# Mutations at the interface of a minibinder with archaeal peptidyl-tRNA hydrolase

The starting design is a 66-residue minibinder that lays its second and third helices against an archaeal peptidyl-tRNA hydrolase. All structures and binding effects described here come from computation rather than experiment.

Target sequence: MTQIDVTEVMKLVVVMRHDLGMSKGKIASQACHAAVACALDAEKNCPEAFAKWEACGRRVVILRADSLGELEDVLKRAPGKGVFASLMVDAGLTQVAPMTPTCVGLGPDTDMAIDEVTEGLRLF

Starting binder sequence: MSEAFRRALEAFYNTAKKNRLAGIAMNVLLEFYARMVEEDDDDDDEEEIEEDLEEMMEEILKEYEQ

Predicted starting complex, target first:
Amino acid sequence: MTQIDVTEVMKLVVVMRHDLGMSKGKIASQACHAAVACALDAEKNCPEAFAKWEACGRRVVILRADSLGELEDVLKRAPGKGVFASLMVDAGLTQVAPMTPTCVGLGPDTDMAIDEVTEGLRLF
Amino acid sequence: MSEAFRRALEAFYNTAKKNRLAGIAMNVLLEFYARMVEEDDDDDDEEEIEEDLEEMMEEILKEYEQ
Repeated sequence: MTQIDVTEVMKLVVVMRHDLGMSKGKIASQACHAAVACALDAEKNCPEAFAKWEACGRRVVILRADSLGELEDVLKRAPGKGVFASLMVDAGLTQVAPMTPTCVGLGPDTDMAIDEVTEGLRLF
Repeated sequence: MSEAFRRALEAFYNTAKKNRLAGIAMNVLLEFYARMVEEDDDDDDEEEIEEDLEEMMEEILKEYEQ
């Protein structure tokens, strides 16, 4: 009898660009915006998945993308796997160019579904 | 761990108890802390990690205190 299987373990992932030189405060605010956008969407549209994620302790994982291209690849893969994705862009201009994509929030969703979207990425 | 960092973390935790979005932000912050500690190969950076986390907490709290 299995207490937990991988289809019941939930996480919310933020894929964060590591290549932009953002200040620590900016990194934190952008990641939080991504996580909140995902959580609010799930609470509204997928309340059972949201409840499971809360029961797992609201797990958040931060992964890194080393380029815009890697970030865009994640954003493109998410819909095909049924994973909610929310792109964050930075309108504040002191560290990066205007409207720069900074991170993508994914889920909350099962580890298996998100791992297919984020295959090959390292922890941030 | 410095006393200033402990006080900032306690204030953030108290805000997170009252505001579920701040609770989500708390988990984001804790994951950054874990990454900073695990990636760092030397305890000499501990003070810089705490300063970075204090900056992160202050920025997040501006958004969630109200």

Along binder helix 2, Leu21, Ile24, Ala25, Val28 and Phe32 cover a largely nonpolar surface that includes target Ala31, Cys32, Val36, Val60 and Ile62. Binder Arg20 forms a salt bridge with target Glu43, and binder Asn27 hydrogen-bonds to the backbone of a target loop. Helix 3 runs alongside, from target Lys24 to His33.

Each mutant is built on, and compared with, the best design so far, called the template. Mutations and numbered positions refer to the binder, and target residues are marked as such.

## The nonpolar face of helix 2

V28A shortens a valine that rests against target Ala31, Cys32 and Val60. The modelled interaction gets weaker, so the valine stays. Alanine reaches only target Cys32, which suggests that the two lost methyl groups help fill this shallow site.

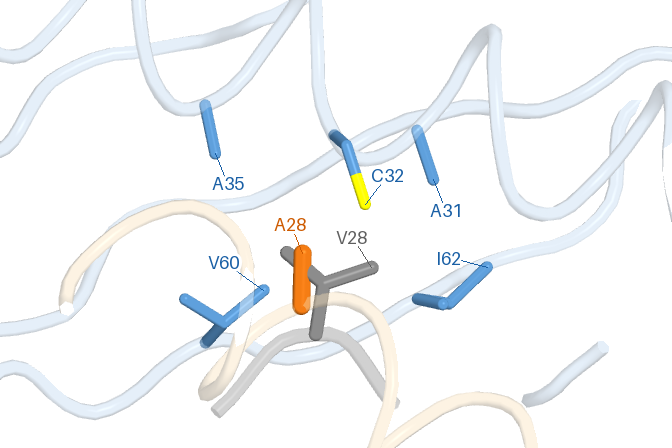
V28A beside target Ala31, Cys32 and Val60, with the old side chain in gray, the new one in orange and target residues in blue. Throughout, dashed lines are the polar contacts of just the one model drawn; the text counts only contacts that most of the models share.

The next mutant combines F32W, E39F and D52Q. Phe32 lies among target Ile27, Ala31, Ile62 and Phe124, Glu39 grazes target Phe124, and Asp52 meets target Lys24. Together the mutations weaken the modelled interaction and are discarded. Trp32 trades target Ala31 for Lys24, Phe39 finds no lasting partner, and Gln52 keeps the old contact. Binder Glu55 loses its hydrogen bond to target Gly25, so the bulkier ring or the lost charge at position 52 may unsettle helix 3.

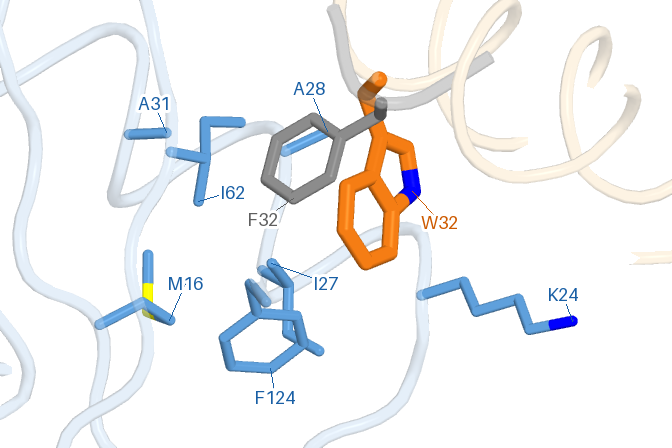
F32W among target Lys24, Ile27, Ala31, Ile62 and Phe124.

I24G, A25W, V28W and F32I change the residues covering target Ala35 and Trp53 (Ile24), Cys32 (Ala25 and Val28) and Ile62 (Phe32). The modelled interaction is far weaker, and the template stands. No reliable binding arrangement emerges. Two tryptophans probably crowd a close-fitting face, while glycine removes packing and tends to destabilize helices.

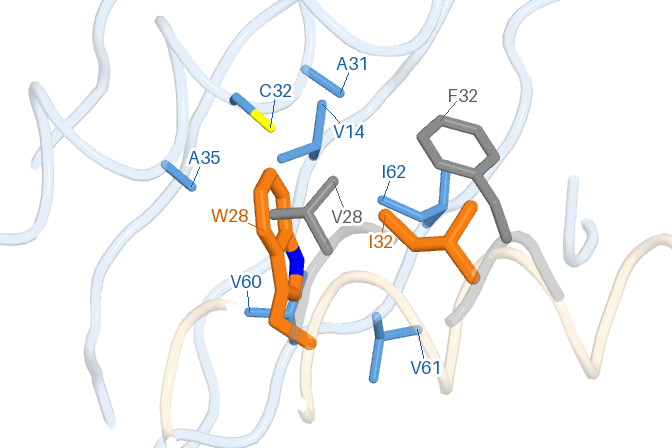
V28W and F32I near target Ala31, Cys32, Val60 and Ile62, with the mutant laid onto the template's pose.

F32Y, A34K, M56V and E58K alter the ring beside target Ile27 and Ile62, a methionine touching target Lys24 and Ala28, and two residues with no regular target contact. This mutant strengthens the modelled interaction and becomes the template. Tyr32 keeps most of the ring's neighbours, losing target Ala31 but adding Lys24 and Ala28. Val56 sits on target Gly25 and Ser29, while neither new lysine engages the target. Positions 32 and 56 may share the surface more effectively, although no single mutation can be credited.

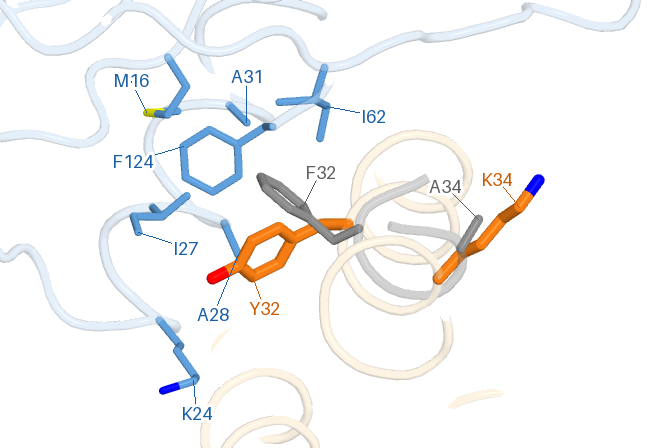
F32Y and A34K, with target Lys24, Ile27, Ala28, Ile62 and Phe124.

## The centre of helix 2 and its flanks

N27D, E31M, I49Y and E63N are introduced together. Asn27 bonds to the backbone of target Gly57 and Arg58, Glu31 touches target Ile62, Ile49 touches target Lys24, and Glu63 skims target His33. A much weaker modelled interaction results, and none is kept. Asp27 pairs with target Arg58, Met31 covers target Val60 and Ile62, and Tyr49 hydrogen-bonds to target Lys24. However, the loop backbone bonds disappear, as do contacts from binder Tyr32 and Arg35 to the target's C-terminus. These losses may outweigh the gains.

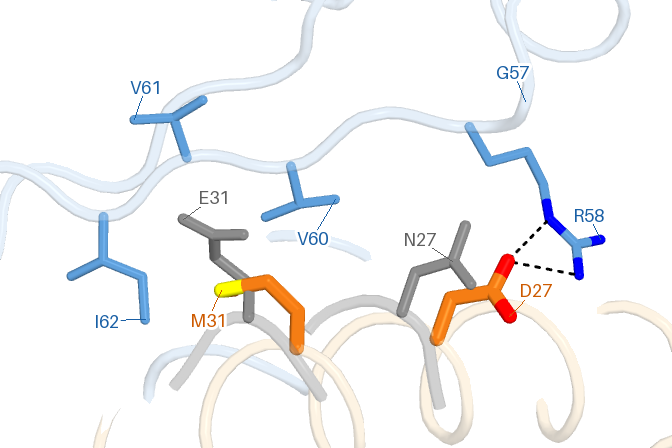
N27D and E31M alongside target Gly57, Arg58, Val60 and Ile62.

R20K, V28A and D45T replace the arginine paired with target Glu43, the valine on target Ala31, Cys32 and Val60, and an aspartate without a steady partner. The modelled interaction is about unchanged, and the template is retained. Lys20 preserves the salt bridge and adds target Phe50, while binder Ala28 again reaches only target Cys32. Since V28A alone is unfavorable in the starting design, the accompanying mutations or the newer template may offset its cost.

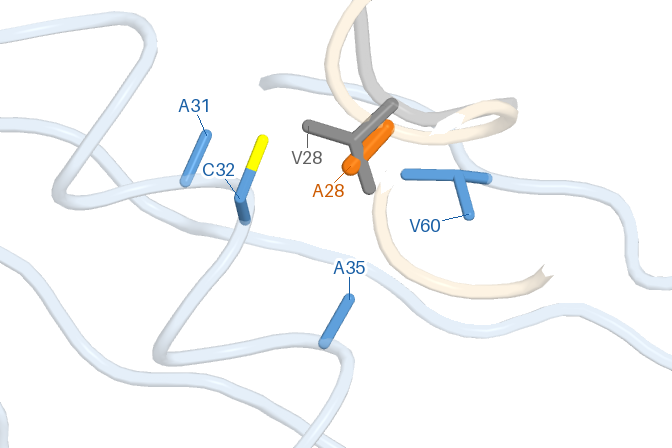
V28A facing target Ala31, Cys32, Ala35 and Val60.

Another mutant carries L21F, V28Y, E31I and V56T. In the template, Leu21 covers target Val36 and Leu40, Val28 sits over target Cys32, Glu31 meets target Ile62, and Val56 meets target Gly25 and Ser29. The modelled interaction weakens sharply, and the set is dropped. The binder cannot be placed with confidence. As with tryptophan, an aromatic ring at position 28 may be too large, though the other mutations could contribute.

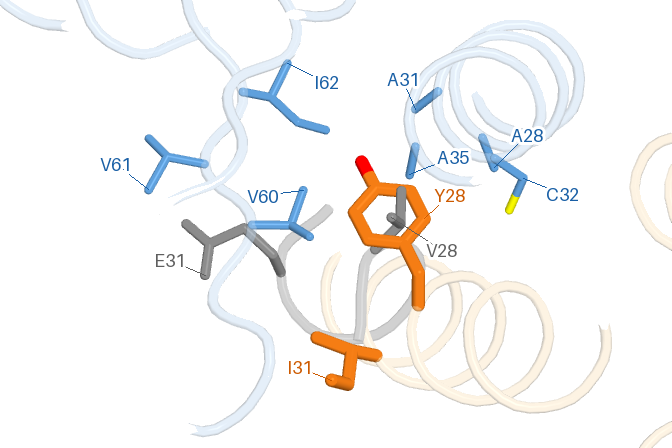
V28Y and E31I, with target Ala31, Cys32, Val60 and Ile62.

## The polar rim

D52E lengthens by one methylene an aspartate that touches target Lys24 and Gly25 and hydrogen-bonds to the latter's backbone. The modelled interaction gets stronger, and Glu52 enters the template. Glutamate bonds to the backbone of both target residues. Its extra reach probably positions the carboxylate better at the start of the target helix, where exposed amide groups suit a negative charge.

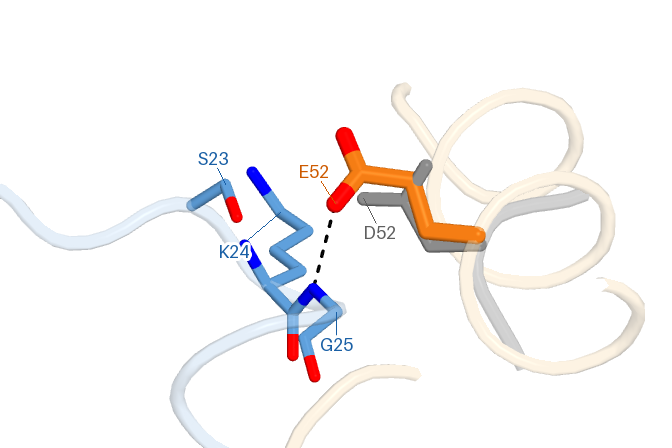
D52E next to target Ser23, Lys24 and Gly25.

R20K, R35Q and I60L change the partner of target Glu43, an arginine resting on target Leu123, and an isoleucine only just reaching target Cys32 and His33. With these the modelled interaction strengthens, and all three are carried forward. Lys20 keeps the salt bridge and lies against target Phe50, Gln35 hydrogen-bonds to the backbone of target Ile62, and Leu60 settles on target Cys32. Each plausibly improves the fit, but their contributions are not separated.

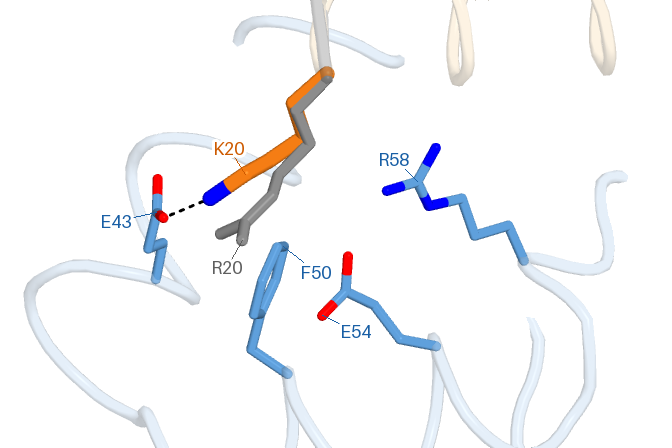
R20K among target Glu43, Phe50, Glu54 and Arg58.

N27D, M36A and E48R affect the asparagine bonded to the target loop, a methionine on target Lys24 and Phe124, and a glutamate paired with target Lys24. There is little change in the modelled interaction, so the template remains. Asp27 exchanges its backbone bonds for a salt bridge with target Arg58, while Ala36 and Arg48 make no persistent contact. The contacts at positions 36 and 48 appear dispensable in this combination.

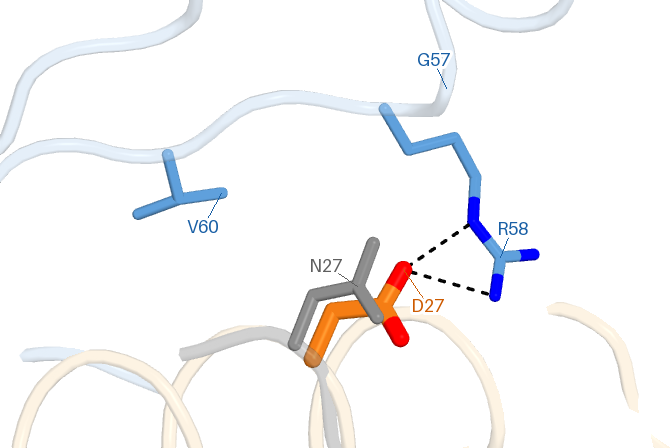
N27D beside target Gly57, Arg58 and Val60.

K20E, L21A, V56E and E63Q replace residues touching, respectively, target Glu43 and Phe50, Val36 and Leu40, Gly25 and Ser29, and, faintly, His33. The mutant has a weaker modelled interaction and is set aside. Glu20 gains a salt bridge with target Arg58 but lies near the like charges of target Glu43 and Glu54. Ala21 loses target Leu40. Repulsion and reduced packing likely outweigh the new hydrogen bond from Glu56 to target Ser29.

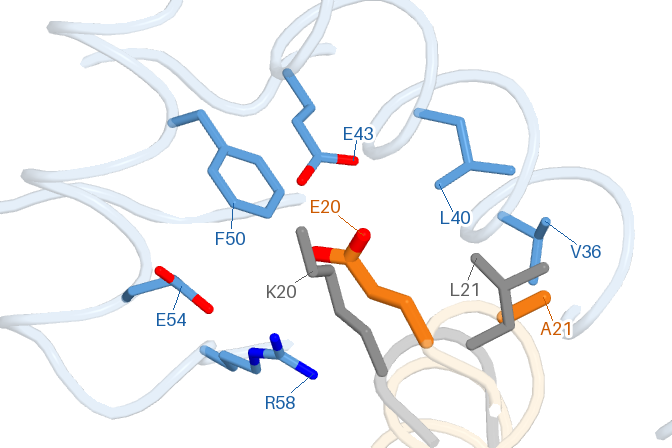
K20E and L21A, with target Val36, Leu40, Glu43, Glu54 and Arg58.

## The central patch and the adjoining target loop

V28A is now made alone on the current template, where the valine still contacts target Ala31, Cys32 and Val60. It weakens the modelled interaction and is not adopted. Alanine retains target Cys32 and Val60 but loses Ala31, and binder Tyr32 loses a hydrogen bond to the backbone of target Lys24. Valine may therefore both fill its site and help seat its neighbours.

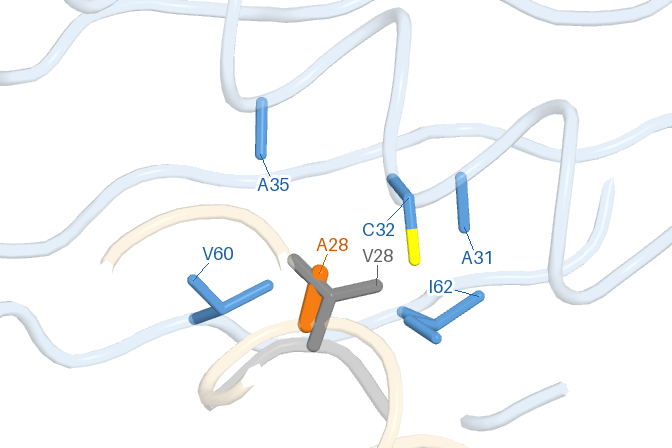
V28A against target Ala31, Cys32, Val60 and Ile62.

N27D by itself puts a charge on the residue that bonds to the backbone of target Gly57 and Arg58. The modelled interaction holds roughly level, and Asn27 stays. Aspartate forms a salt bridge with target Arg58, which also gains a hydrogen bond to the backbone of binder Gly23. The two arrangements seem comparable, hinting that the large loss in the mutant containing N27D and E31M is not due to aspartate alone.

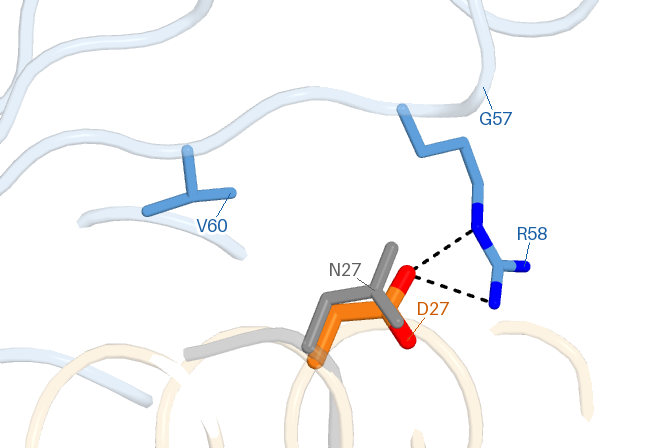
N27D with target Gly57, Arg58 and Val60.

## The aromatic site and the end of helix 2

E31L, Y32V, V56Q and Y64F come as a set. Tyr32 contacts target Lys24, Ile27, Ala28, Ile62 and Phe124, and Val56 contacts target Gly25 and Ser29. Glu31 only brushes target Val60 and Val61, as Tyr64 does target Val36. The modelled interaction becomes much weaker, leaving the template in place. Val32 reaches only target Ala28, and binder Asn27 and Gln35 lose their bonds to the target backbone. Loss of the ring is a likely cause, apparently uncompensated by Leu31 lying on target Val60 and Ile62.

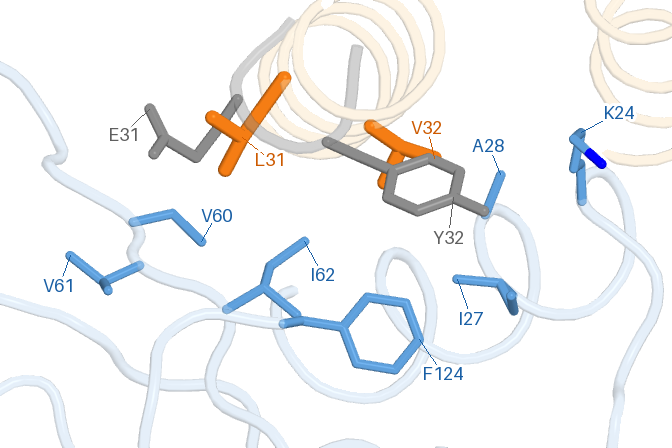
Y32V and E31L near target Lys24, Ile27, Ala28, Val60, Ile62 and Phe124.

D40E extends a binder loop residue that has no consistent contact with the target. The strength of the modelled interaction is essentially the same, and Asp40 is kept. Glutamate also finds no partner, as might be expected for a conservative change outside the interface.

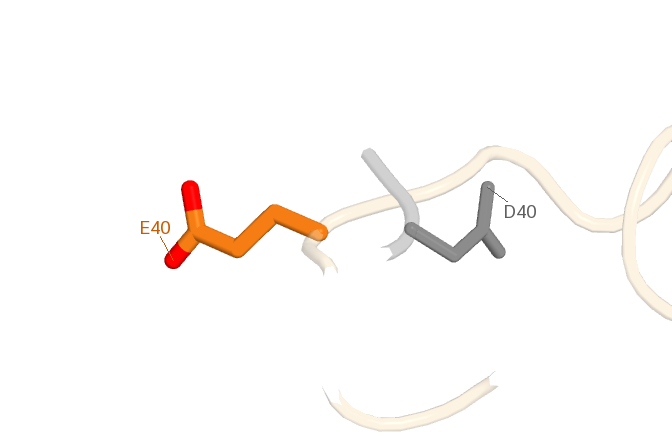
D40E, with no target residue close enough to be drawn.

G23D, N27W, Y32Q and E39F replace a glycine just within reach of target Arg58, the loop-binding asparagine, the tyrosine spanning target Lys24 and Ile62, and a glutamate skimming target Leu123 and Phe124. They greatly weaken the modelled interaction and are not retained. Asp23 pairs with target Arg58, but Trp27 leans on that residue without the backbone bonds. Gln32 touches only target Ile62, from which binder Gln35 detaches, and Phe39 is unengaged. Losing both aromatic packing and backbone hydrogen bonds probably accounts for much of the effect.

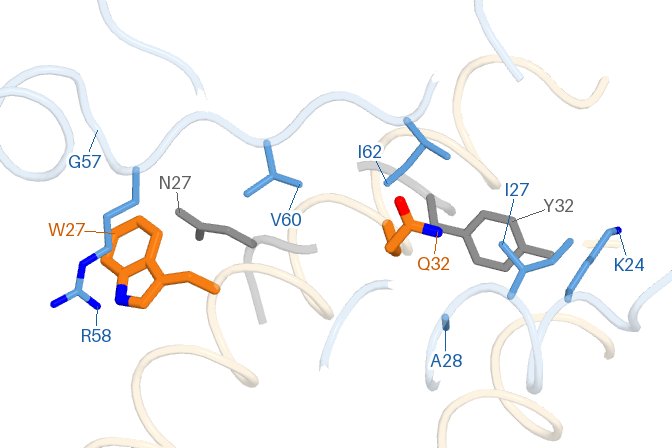
Y32Q and N27W, with target Lys24, Ile27, Gly57, Arg58 and Ile62.

L21E, Q35M and L53A change the leucine on target Val36 and Leu40, the glutamine bonded to target Ile62, and a leucine in marginal contact with target Ala28. Here the modelled interaction is far weaker, and the template is unchanged. Glu21 places a charge against the same nonpolar pair, which is probably costly. Met35 touches target Ile62 and Phe124 but lacks the hydrogen bond. Ala53 has no stable target contact and might also loosen the binder's own core.

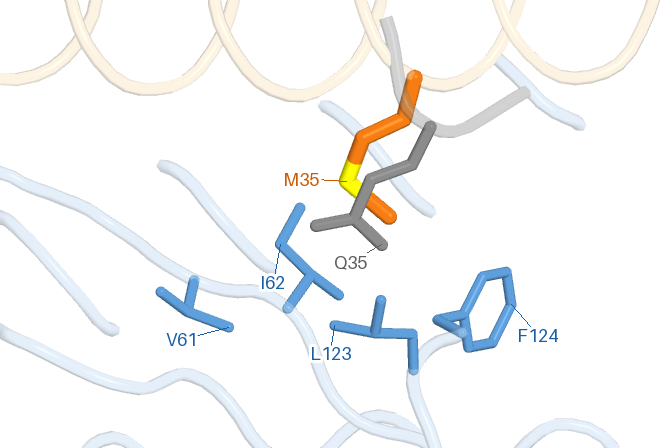
Q35M beside target Val61, Ile62, Leu123 and Phe124.

## The whole interface

The best design carries R20K, F32Y, A34K, R35Q, D52E, M56V, E58K and I60L. Its modelled interaction is far stronger than that of the starting design, and its interface is predicted with confidence.

Final binder sequence: MSEAFRRALEAFYNTAKKNKLAGIAMNVLLEYYKQMVEEDDDDDDEEEIEEELEEVMKELLKEYEQ

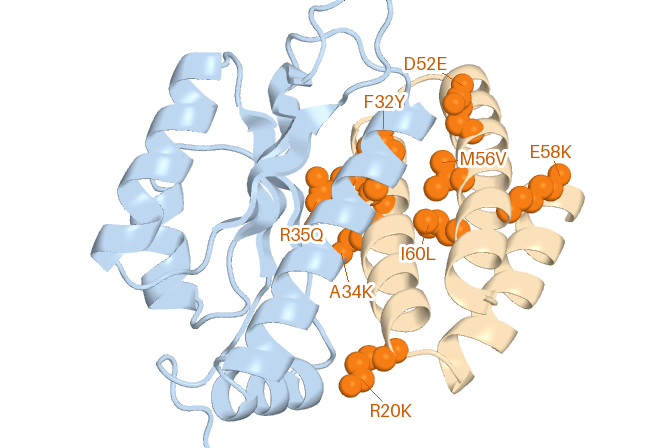
The final complex, with the target in pale blue, the binder in pale orange and side chains that differ from the start as orange spheres.

Against this target, the predictions favor a helix with closely sized nonpolar side chains: leucine at 21 over target Val36 and Leu40, isoleucine at 24 by target Trp53, and compact residues at 25 and 28 over target Cys32, with valine preferred to alanine at 28. Position 32 suits a single aromatic ring, tyrosine in the best design, between target Ile27, Ile62 and Phe124. Val56 and Leu60 extend the packing along helix 3.

Around this core, the predictions favor polar side chains that reach the target backbone: glutamate at 52 by target Gly25, glutamine at 35 by target Ile62, and asparagine at 27, where aspartate does about as well by pairing with target Arg58. Lysine at 20 complements target Glu43. Only the preferences at 28 and 52 and the tolerance at 27 and 40 rest on single mutations, and the rest are inferred from combinations. On that evidence, the changes to avoid are large rings at 25 or 28, loss of the ring at 32, acidic residues at 20 or 21, and nonpolar replacements for the backbone-binding residues at 27 and 35.